The starting design was a nanobody set against a largely helical face of its target, a DUF2383 domain-containing protein.

Target sequence: MKYSEKISNRLNNLLTRTYDAEKGYKLAQDKVDNPTVKKFLADKVQQRYNFGHELKKEIQTFGELPEKGGSIKGDLHRTWMNFTTTFTSDDTERILEEVERGEKASLEEYNEIINDDDMALAPSTENMLKKHRNEIKEALNNAKTYEEAVS

Starting nanobody: QVQLVESGGGLVQAGGSLRLSCAASERTSSIAIMGWFRQAPGKEREFVAAIELRDGITDYADSVKGRFTISRDNNKNTISLQMNSLKPEDTAVYYCAALENPLFGIGEYAFKHWGQGTQVTVSS

Backbone model:
């Protein structure tokens, strides 16, 4: 498999996760009444939208086709919707806990690519991934701070 | 690292029943959803059933709804899949899988932990 295909497959996995995270943040934003937390969540919707555009551009520079949507398809779509019905406007702490879990997983996924000794990254790709990872780490720390404040 | 171990597979006649079990090797509060996928020869792996561990919410693929029941054990380290009214098209390797972070999607790739699979064969 060509390098361009290998790296683009990994970037497309992140892109799919980015679409999913954007939807997750939108749902969380809609469920929360606390205006400070709602603003934080809205900012993360925009952040994930921006990440998606940067990932798509990088994939296209390798001559490959970006994924068009997230992972929630078919029967799993209904399962995700059923899970999200358990959130109510009084669940701000619980929503922030799930954001923390999601951001921790996102950090792990970015680190798996960044730290992979068998995958040489072009400087532009590495810089983009490290920028995303740093922003995700900051979002995780902010989510923990907001969770402590509302608990 | 969480390790998942399936049991209960085997050979059964059409119309019969089997009960699959999946045990986690250690307790972790980070697992939010556990479920079952299956793969028939020459086909893509497909979703079968899932249970959300905090509130016990379940869901099923349309092809198994009404026939299969997913449940969690009282100690919550184990999930089970009761398979009734089995059909030859249920023949597959059945995989237990676990997911930690459902808010950001629950696609197959989000299931980070997988068992080795157990064979279910339904003869006509």
């Amino acid at each position: 498999m060509k390098y361009s295909e290998k790296i683009s497959n990994r970037l497309n996995n992140l892109l799919t996760r980015t679409y999913d995270a954007e939807k997750g943040y939108k749902l969380a934003q809609d469920k929360v009444d606390n205006p400070t937390v709602k603003k934080f969540l809205a900012d993360k919707v925009q952040q994930r939208y921006n990440f998606g555009h940067e990932l798509k551009k990088e994939i296209q520079t390798f001559g490959e086709l970006p994924e068009k949507g997230g992972s929630i398809k078919g029967d799993l779509h209904r399962t995700w919707m059923n899970f999200t019905t358990t959130f109510t406007s009084d669940d701000t702490e619980r929503i922030l806990e799930e954001v923390e879990r999601g951001e921790k997983a996102s950090l792990e996924e970015y680190n798996e690519i960044i730290n992979d000794d068998d995958m040489a990254l072009a400087p532009s790709t590495e810089n983009m991934l490290k920028k995303h990872r740093n922003e995700i780490k900051e979002a995780l720390n902010n989510a923990k701070t907001y969770e402590e404040a509302v608990s | 690292q969480v390790q998942l171990v399936e049991s209960g597979g085997g050979l059964v006649q059409a119309g019969g029943s089997l009960r699959l079990s999946c045990a986690a090797s250690e307790r972790t509060s980070s697992i939010a959803i556990m479920g079952w996928f299956r793969q028939a020869p020459g086909k893509e792996r497909e979703f079968v059933a899932a249970i959300e561990l905090r509130d016990g919410i379940t869901d099923y693929a349309d092809s198994v709804k009404g026939r299969f029941t997913i449940s969690r054990d009282n100690n919550k380290n184990t999930i089970s899949l009761q398979m009734n009214s089995l059909k030859p098209e249920d023949t597959a390797v059945y995989y237990c899988a676990a997911l930690e972070n459902p808010l950001f999607g629950i696609g197959e790739y989000a299931f980070k932990h997988w068992g080795q699979g157990t064979q279910v064969t339904v003869s006509s």

Numbering runs sequentially along each chain, without an antibody scheme. The binder's CDR3 lay across the target helices carrying Ala21, Trp80 and Glu98. Its CDR2 sat beside target Phe83 and Arg94, and its framework reached target Leu76 and Arg78. All structures and binding effects here were computed from modelled interfaces, not measured. Each mutant was built on and compared with the best design so far, called the reference.

## Tyrosine at 112

For this binder, p.Lys112Tyr was predicted to hinder binding. Lys112, in CDR3, had formed a salt bridge with target Glu109, which neutral tyrosine cannot do. Losing that charge was a plausible cause, although the mutant could not be placed reliably. The starting design remained the reference.

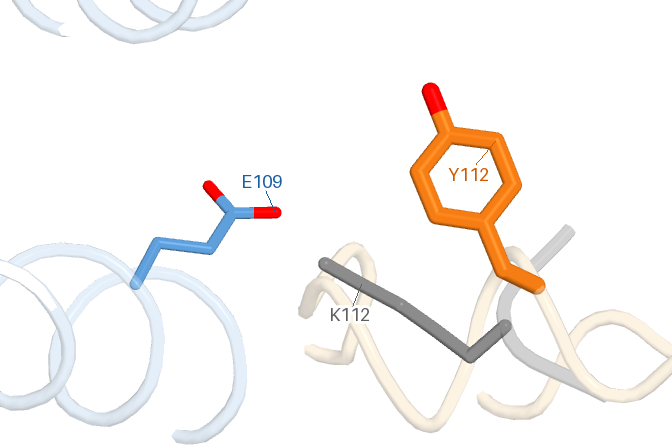
The p.Lys112Tyr change near target Glu109, laid onto the reference pose, with the old side chain gray, the new one orange and the target blue. Dashes in these pictures mark polar contacts in a single prediction; some don't hold up in repeat predictions, and the text doesn't count them.

## Asparagine at 103

For the p.Leu103Asn mutant, the predicted strength of binding shrank. Leu103 of CDR3 had rested against target Gly24 and Glu98 while its backbone hydrogen-bonded to target Trp80. No dependable pose emerged, but a polar amide would presumably replace that hydrocarbon packing poorly. Leucine stayed.

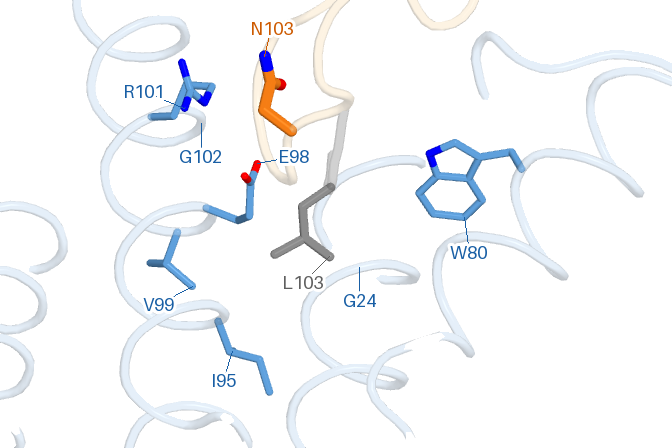
The p.Leu103Asn change among target Gly24, Trp80, Glu98 and Val99.

## Proline at 104

The modelled interaction between the target and the p.Phe104Pro mutant suffered. This CDR3 phenylalanine had spanned two target helices, touching Ala21 and Tyr25 on one and Gly102 and Glu103 on the other. The mutant's placement was uncertain, but proline probably lacked the reach and may have distorted the loop. The change was dropped.

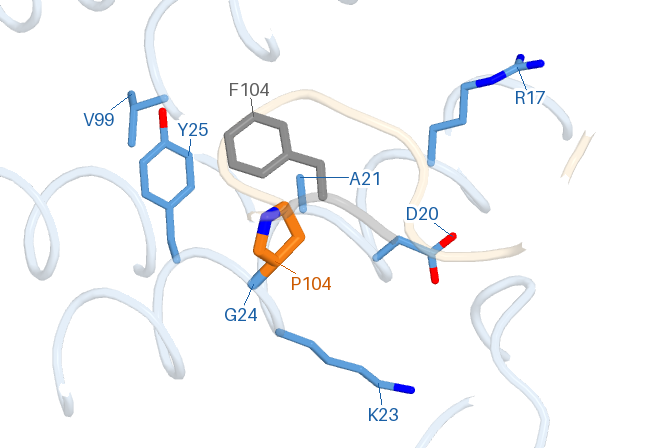
The p.Phe104Pro change beside target Ala21, Gly24 and Tyr25.

## Leucine at 102

In this binder, p.Pro102Leu was predicted to help binding. The CDR3 proline had touched target Phe83 and made a backbone hydrogen bond to target Trp80. Leucine kept both, reached target Thr84 and Phe87, and added a backbone hydrogen bond to target Glu98.

Binder Asn101 also gained a bond to target Glu98, while binder Tyr109 lost contact with target Arg17, Asp20 and Ser71. Broader hydrophobic packing and a freed backbone amide apparently outweighed that loss. This mutant became the reference.

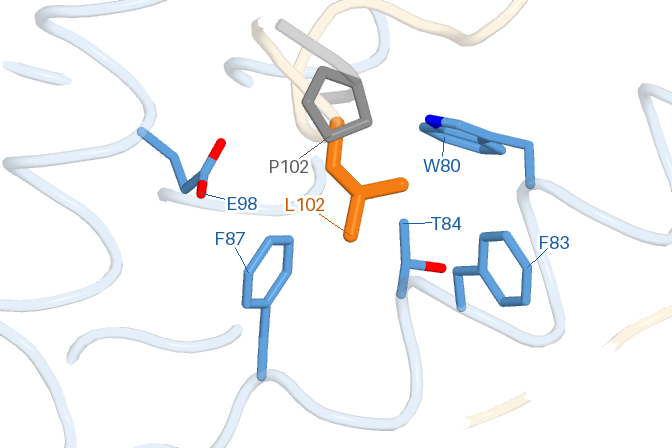
The p.Pro102Leu change with target Trp80, Phe83, Thr84, Phe87 and Glu98.

## Histidine at 103

With p.Leu103His, the computed binding strength fell sharply. In the new reference, binder Leu103 was surrounded by target Gly24, Ala28, Phe87, Glu98 and Val99. A polar ring likely suited this mostly nonpolar pocket badly, though there was no trustworthy pose to inspect. Leucine was retained.

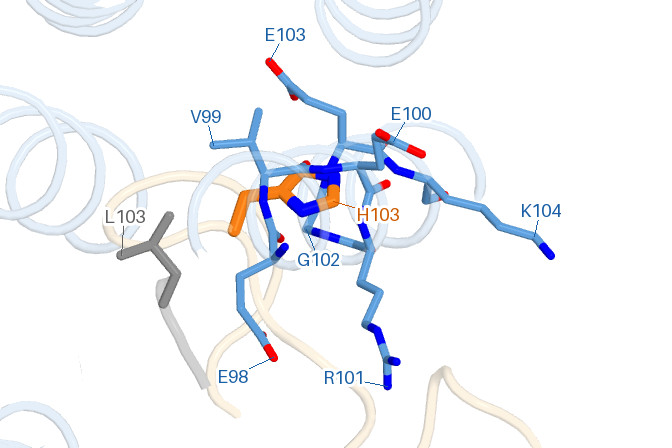
The p.Leu103His change laid onto the reference pose, near target Glu98, Val99 and Gly102.

## Arginine at 52

The predicted interaction between the target and the p.Glu52Arg mutant was essentially unaffected. Glu52, in CDR2, had lain against target Phe83 and paired with target Arg94. Arginine instead hydrogen-bonded to the target's Thr86 and Phe83 backbone, and binder Asp59 gained a bond to target Asn82. The new bonds may have offset the lost salt bridge. The reference kept glutamate.

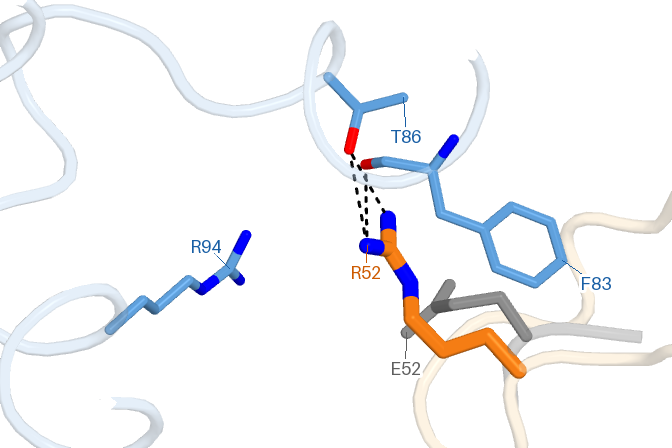
The p.Glu52Arg change with target Phe83, Thr86 and Arg94.

## Tyrosines at 59 and 103

Together, p.Asp59Tyr and p.Leu103Tyr were predicted to hinder binding severely. Asp59 of CDR2 had made a salt bridge to target Arg78 and a hydrogen bond to target Thr79. One tyrosine removed that charge, and the other may have overfilled the pocket around binder Leu103. The complex was not modelled with confidence, and neither change could be blamed alone. Both were discarded.

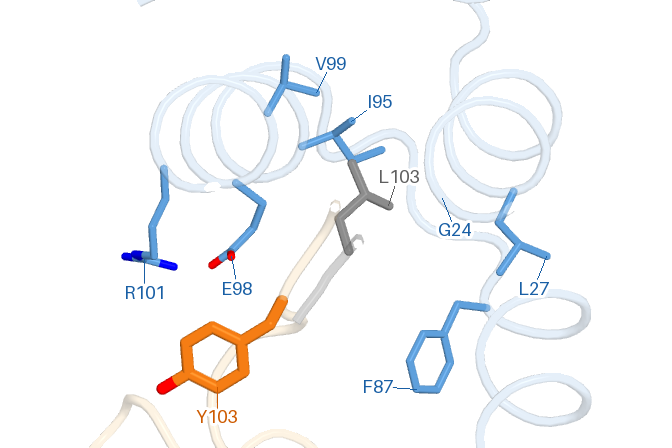
The p.Leu103Tyr change among target Gly24, Leu27, Phe87 and Val99.

## Methionine at 52, proline at 103

For the mutant combining p.Glu52Met and p.Leu103Pro, expected binding strength dropped steeply. Methionine could not keep the salt bridge to target Arg94, and proline would fill less of the pocket by target Ala28 and Val99. The earlier single changes made position 103 the likelier culprit, but no reliable pose supported that inference. The reference stood.

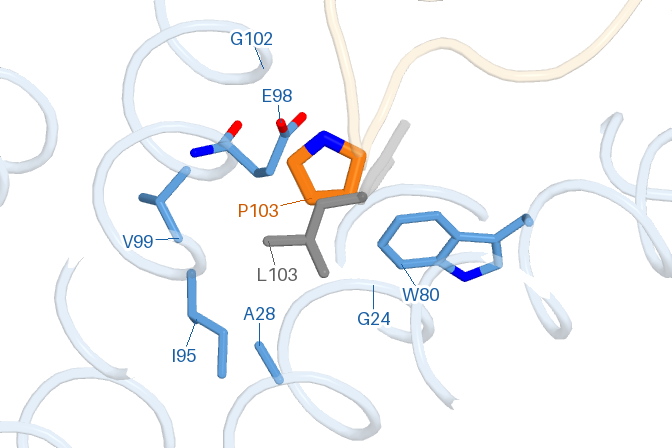
The p.Leu103Pro change with target Gly24, Ala28, Trp80 and Val99.

## Lysine at 54, leucine at 104

The target's computed interaction with the mutant carrying p.Arg54Lys and p.Phe104Leu weakened. Arg54 of CDR2 had paired with target Asp91 while lying against the like-charged target Arg94. Lysine preserved the charge, whereas leucine gave up the aromatic ring beside target Tyr25. That ring may have mattered, but the changes were not separated and the binding geometry was unresolved. Neither was kept.

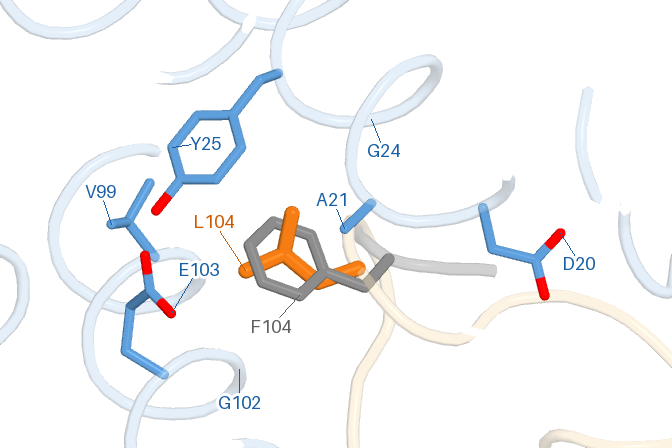
The p.Phe104Leu change with target Ala21, Tyr25, Gly102 and Glu103.

## Tryptophan at 100

For this binder, p.Glu100Trp was predicted to be roughly binding-neutral. The CDR3 glutamate had sat near the like charge of target Glu108. Tryptophan removed that pairing but only grazed target Arg101, and binder Ile106 lost its packing against target Leu76. Any electrostatic relief seemed to buy little, and glutamate remained.

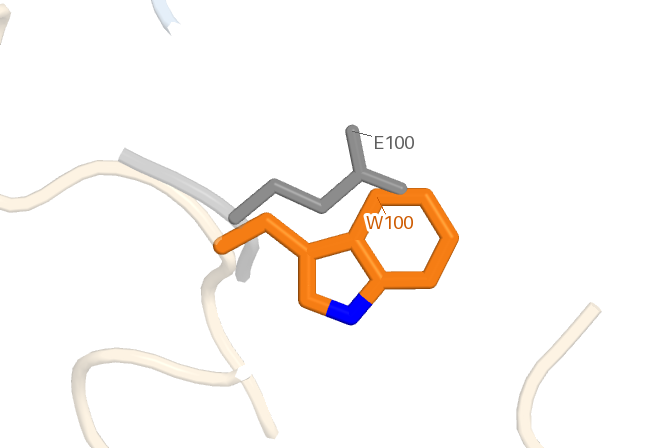
The p.Glu100Trp change, with no target residue close enough to be drawn.

## Phenylalanine at 102

For the p.Leu102Phe mutant, the predicted strength of binding grew. Phenylalanine met the same target residues as leucine: Phe83, Thr84 and Phe87 by packing, and Trp80 and Glu98 through backbone hydrogen bonds. Those contacts alone did not explain the gain, though a ring may have fitted its aromatic neighbours more closely.

Elsewhere, binder Tyr109 recovered target Arg17 and Asp20, and binder Asp59 bonded to target Asn82. Binder Phe47 and Asn101 lost contacts with target Asp75 and Glu98, respectively. This mutant became the reference.

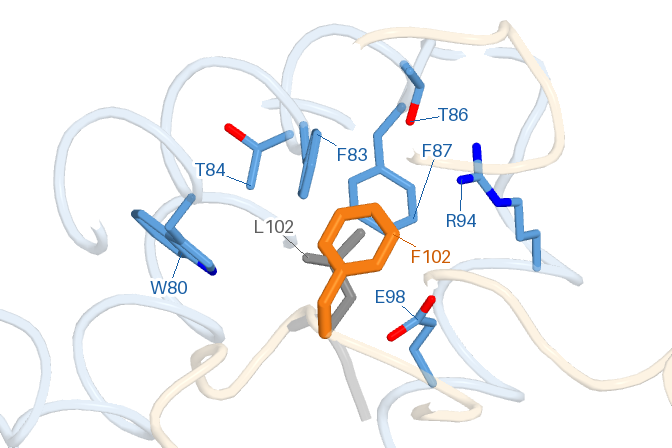
The p.Leu102Phe change among target Trp80, Phe83, Thr84 and Phe87.

## Leucine at 57, proline at 107

The modelled interaction benefited from p.Ile57Leu combined with p.Gly107Pro. In CDR2, leucine kept isoleucine's contact with target Phe83 and added target Thr86. In CDR3, glycine had only brushed target Ser71, Ile72 and Leu76, whereas proline settled against that serine and may have stiffened the loop.

Backbone hydrogen bonds also shifted: binder Phe102 and Leu103 let go of target Glu98, and the leucine engaged target Trp80. Neither change could take sole credit, and both entered the reference.

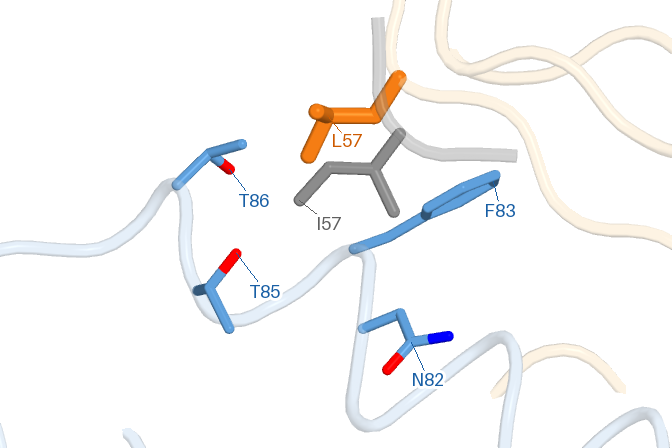
The p.Ile57Leu change beside target Asn82, Phe83, Thr85 and Thr86.

## Isoleucine at 112

In this background, p.Lys112Ile was expected to hinder binding greatly. Binder Lys112 by then bridged target Glu108 and Glu109. The mutant had no convincing placement, but as with tyrosine, the result suggested that this acidic patch needed a positive partner. Lysine stayed.

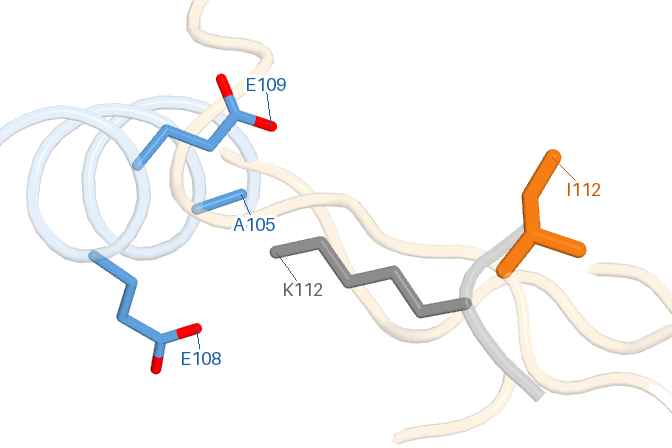
The p.Lys112Ile change laid onto the reference pose, near target Ala105, Glu108 and Glu109.

## Asparagine at 105

With p.Gly105Asn, predicted binding strength shrank drastically. The CDR3 glycine had made only glancing contact with target Ile72 and Trp80. Asparagine pressed against target Asp20 and Trp80 and hydrogen-bonded to the backbone of target Ser71. Further contacts appeared elsewhere, although binder Glu100 lost its backbone bond to target Arg101.

The contacts did not account for so large a penalty. Perhaps the loop needed glycine's small size or backbone freedom. Glycine was kept.

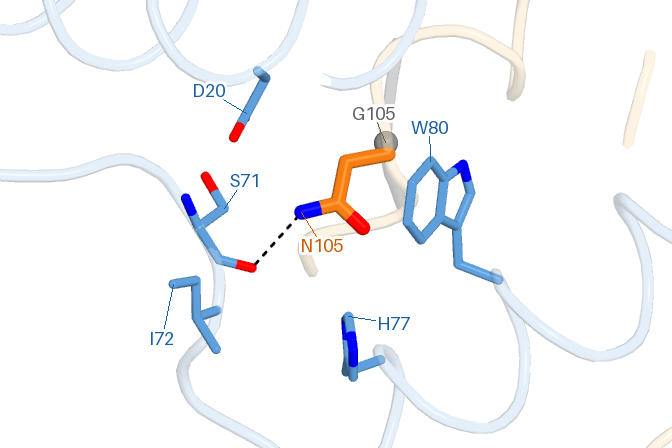
The p.Gly105Asn change with target Asp20, Ser71, Ile72 and Trp80.

## Isoleucine at 57, leucine at 102

When p.Leu57Ile and p.Phe102Leu restored two earlier residues, the predicted interaction suffered. Binder Ile57 still touched target Phe83 and Thr86. Binder Leu102 regained a backbone bond to target Glu98 but lacked phenylalanine's contact with target Thr84, and binder Asp59, Glu100 and Leu103 each lost hydrogen bonding. This agreed with the earlier preference for phenylalanine at 102, without isolating the effect at 57. Neither reversal was adopted.

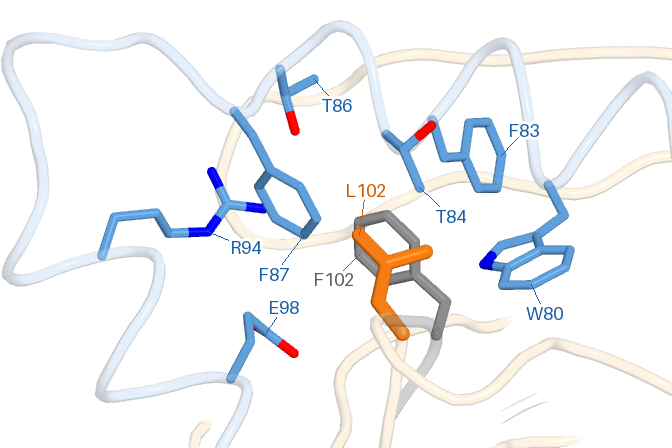
The p.Phe102Leu change with target Phe83, Thr84, Phe87 and Glu98.

## The resulting design

The best design carried p.Ile57Leu, p.Pro102Phe and p.Gly107Pro. It was predicted to bind far better than the starting nanobody, with moderate confidence in its modelled interface.

Final nanobody: QVQLVESGGGLVQAGGSLRLSCAASERTSSIAIMGWFRQAPGKEREFVAAIELRDGLTDYADSVKGRFTISRDNNKNTISLQMNSLKPEDTAVYYCAALENFLFGIPEYAFKHWGQGTQVTVSS

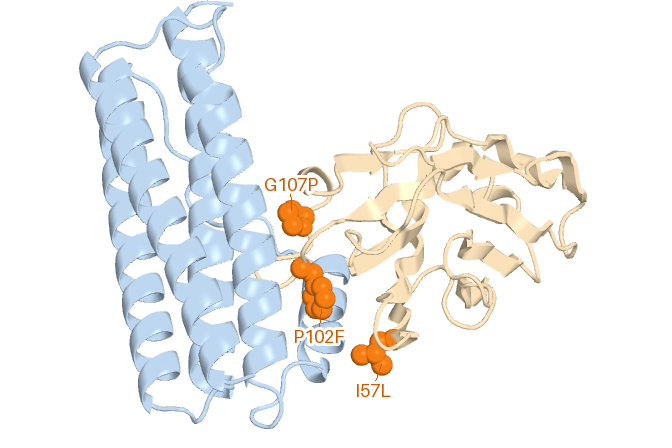
The whole final complex, with the target pale blue, the binder pale orange and the side chains that differ from the start as orange spheres.

## What the target wanted

The predictions favored a hydrophobic run in CDR3. That meant phenylalanine at 102 against target Phe83 and Phe87, leucine at 103 in the pocket by target Ala28 and Val99, and phenylalanine at 104 between the helices. Around it, they favored glycine at 105 and a positive lysine at 112 facing target Glu108 and Glu109. Binder Leu57 and Pro107 were favored as a pair, while binder positions 52 and 100 each tolerated a very different side chain.

The changes to avoid, by these predictions, were polar residues at binder position 103, proline at 104, asparagine at 105 and loss of the charge at 112. Tyrosine at 59, tyrosine or proline at 103, and leucine at 104 also looked unfavorable, though each was seen only alongside another change.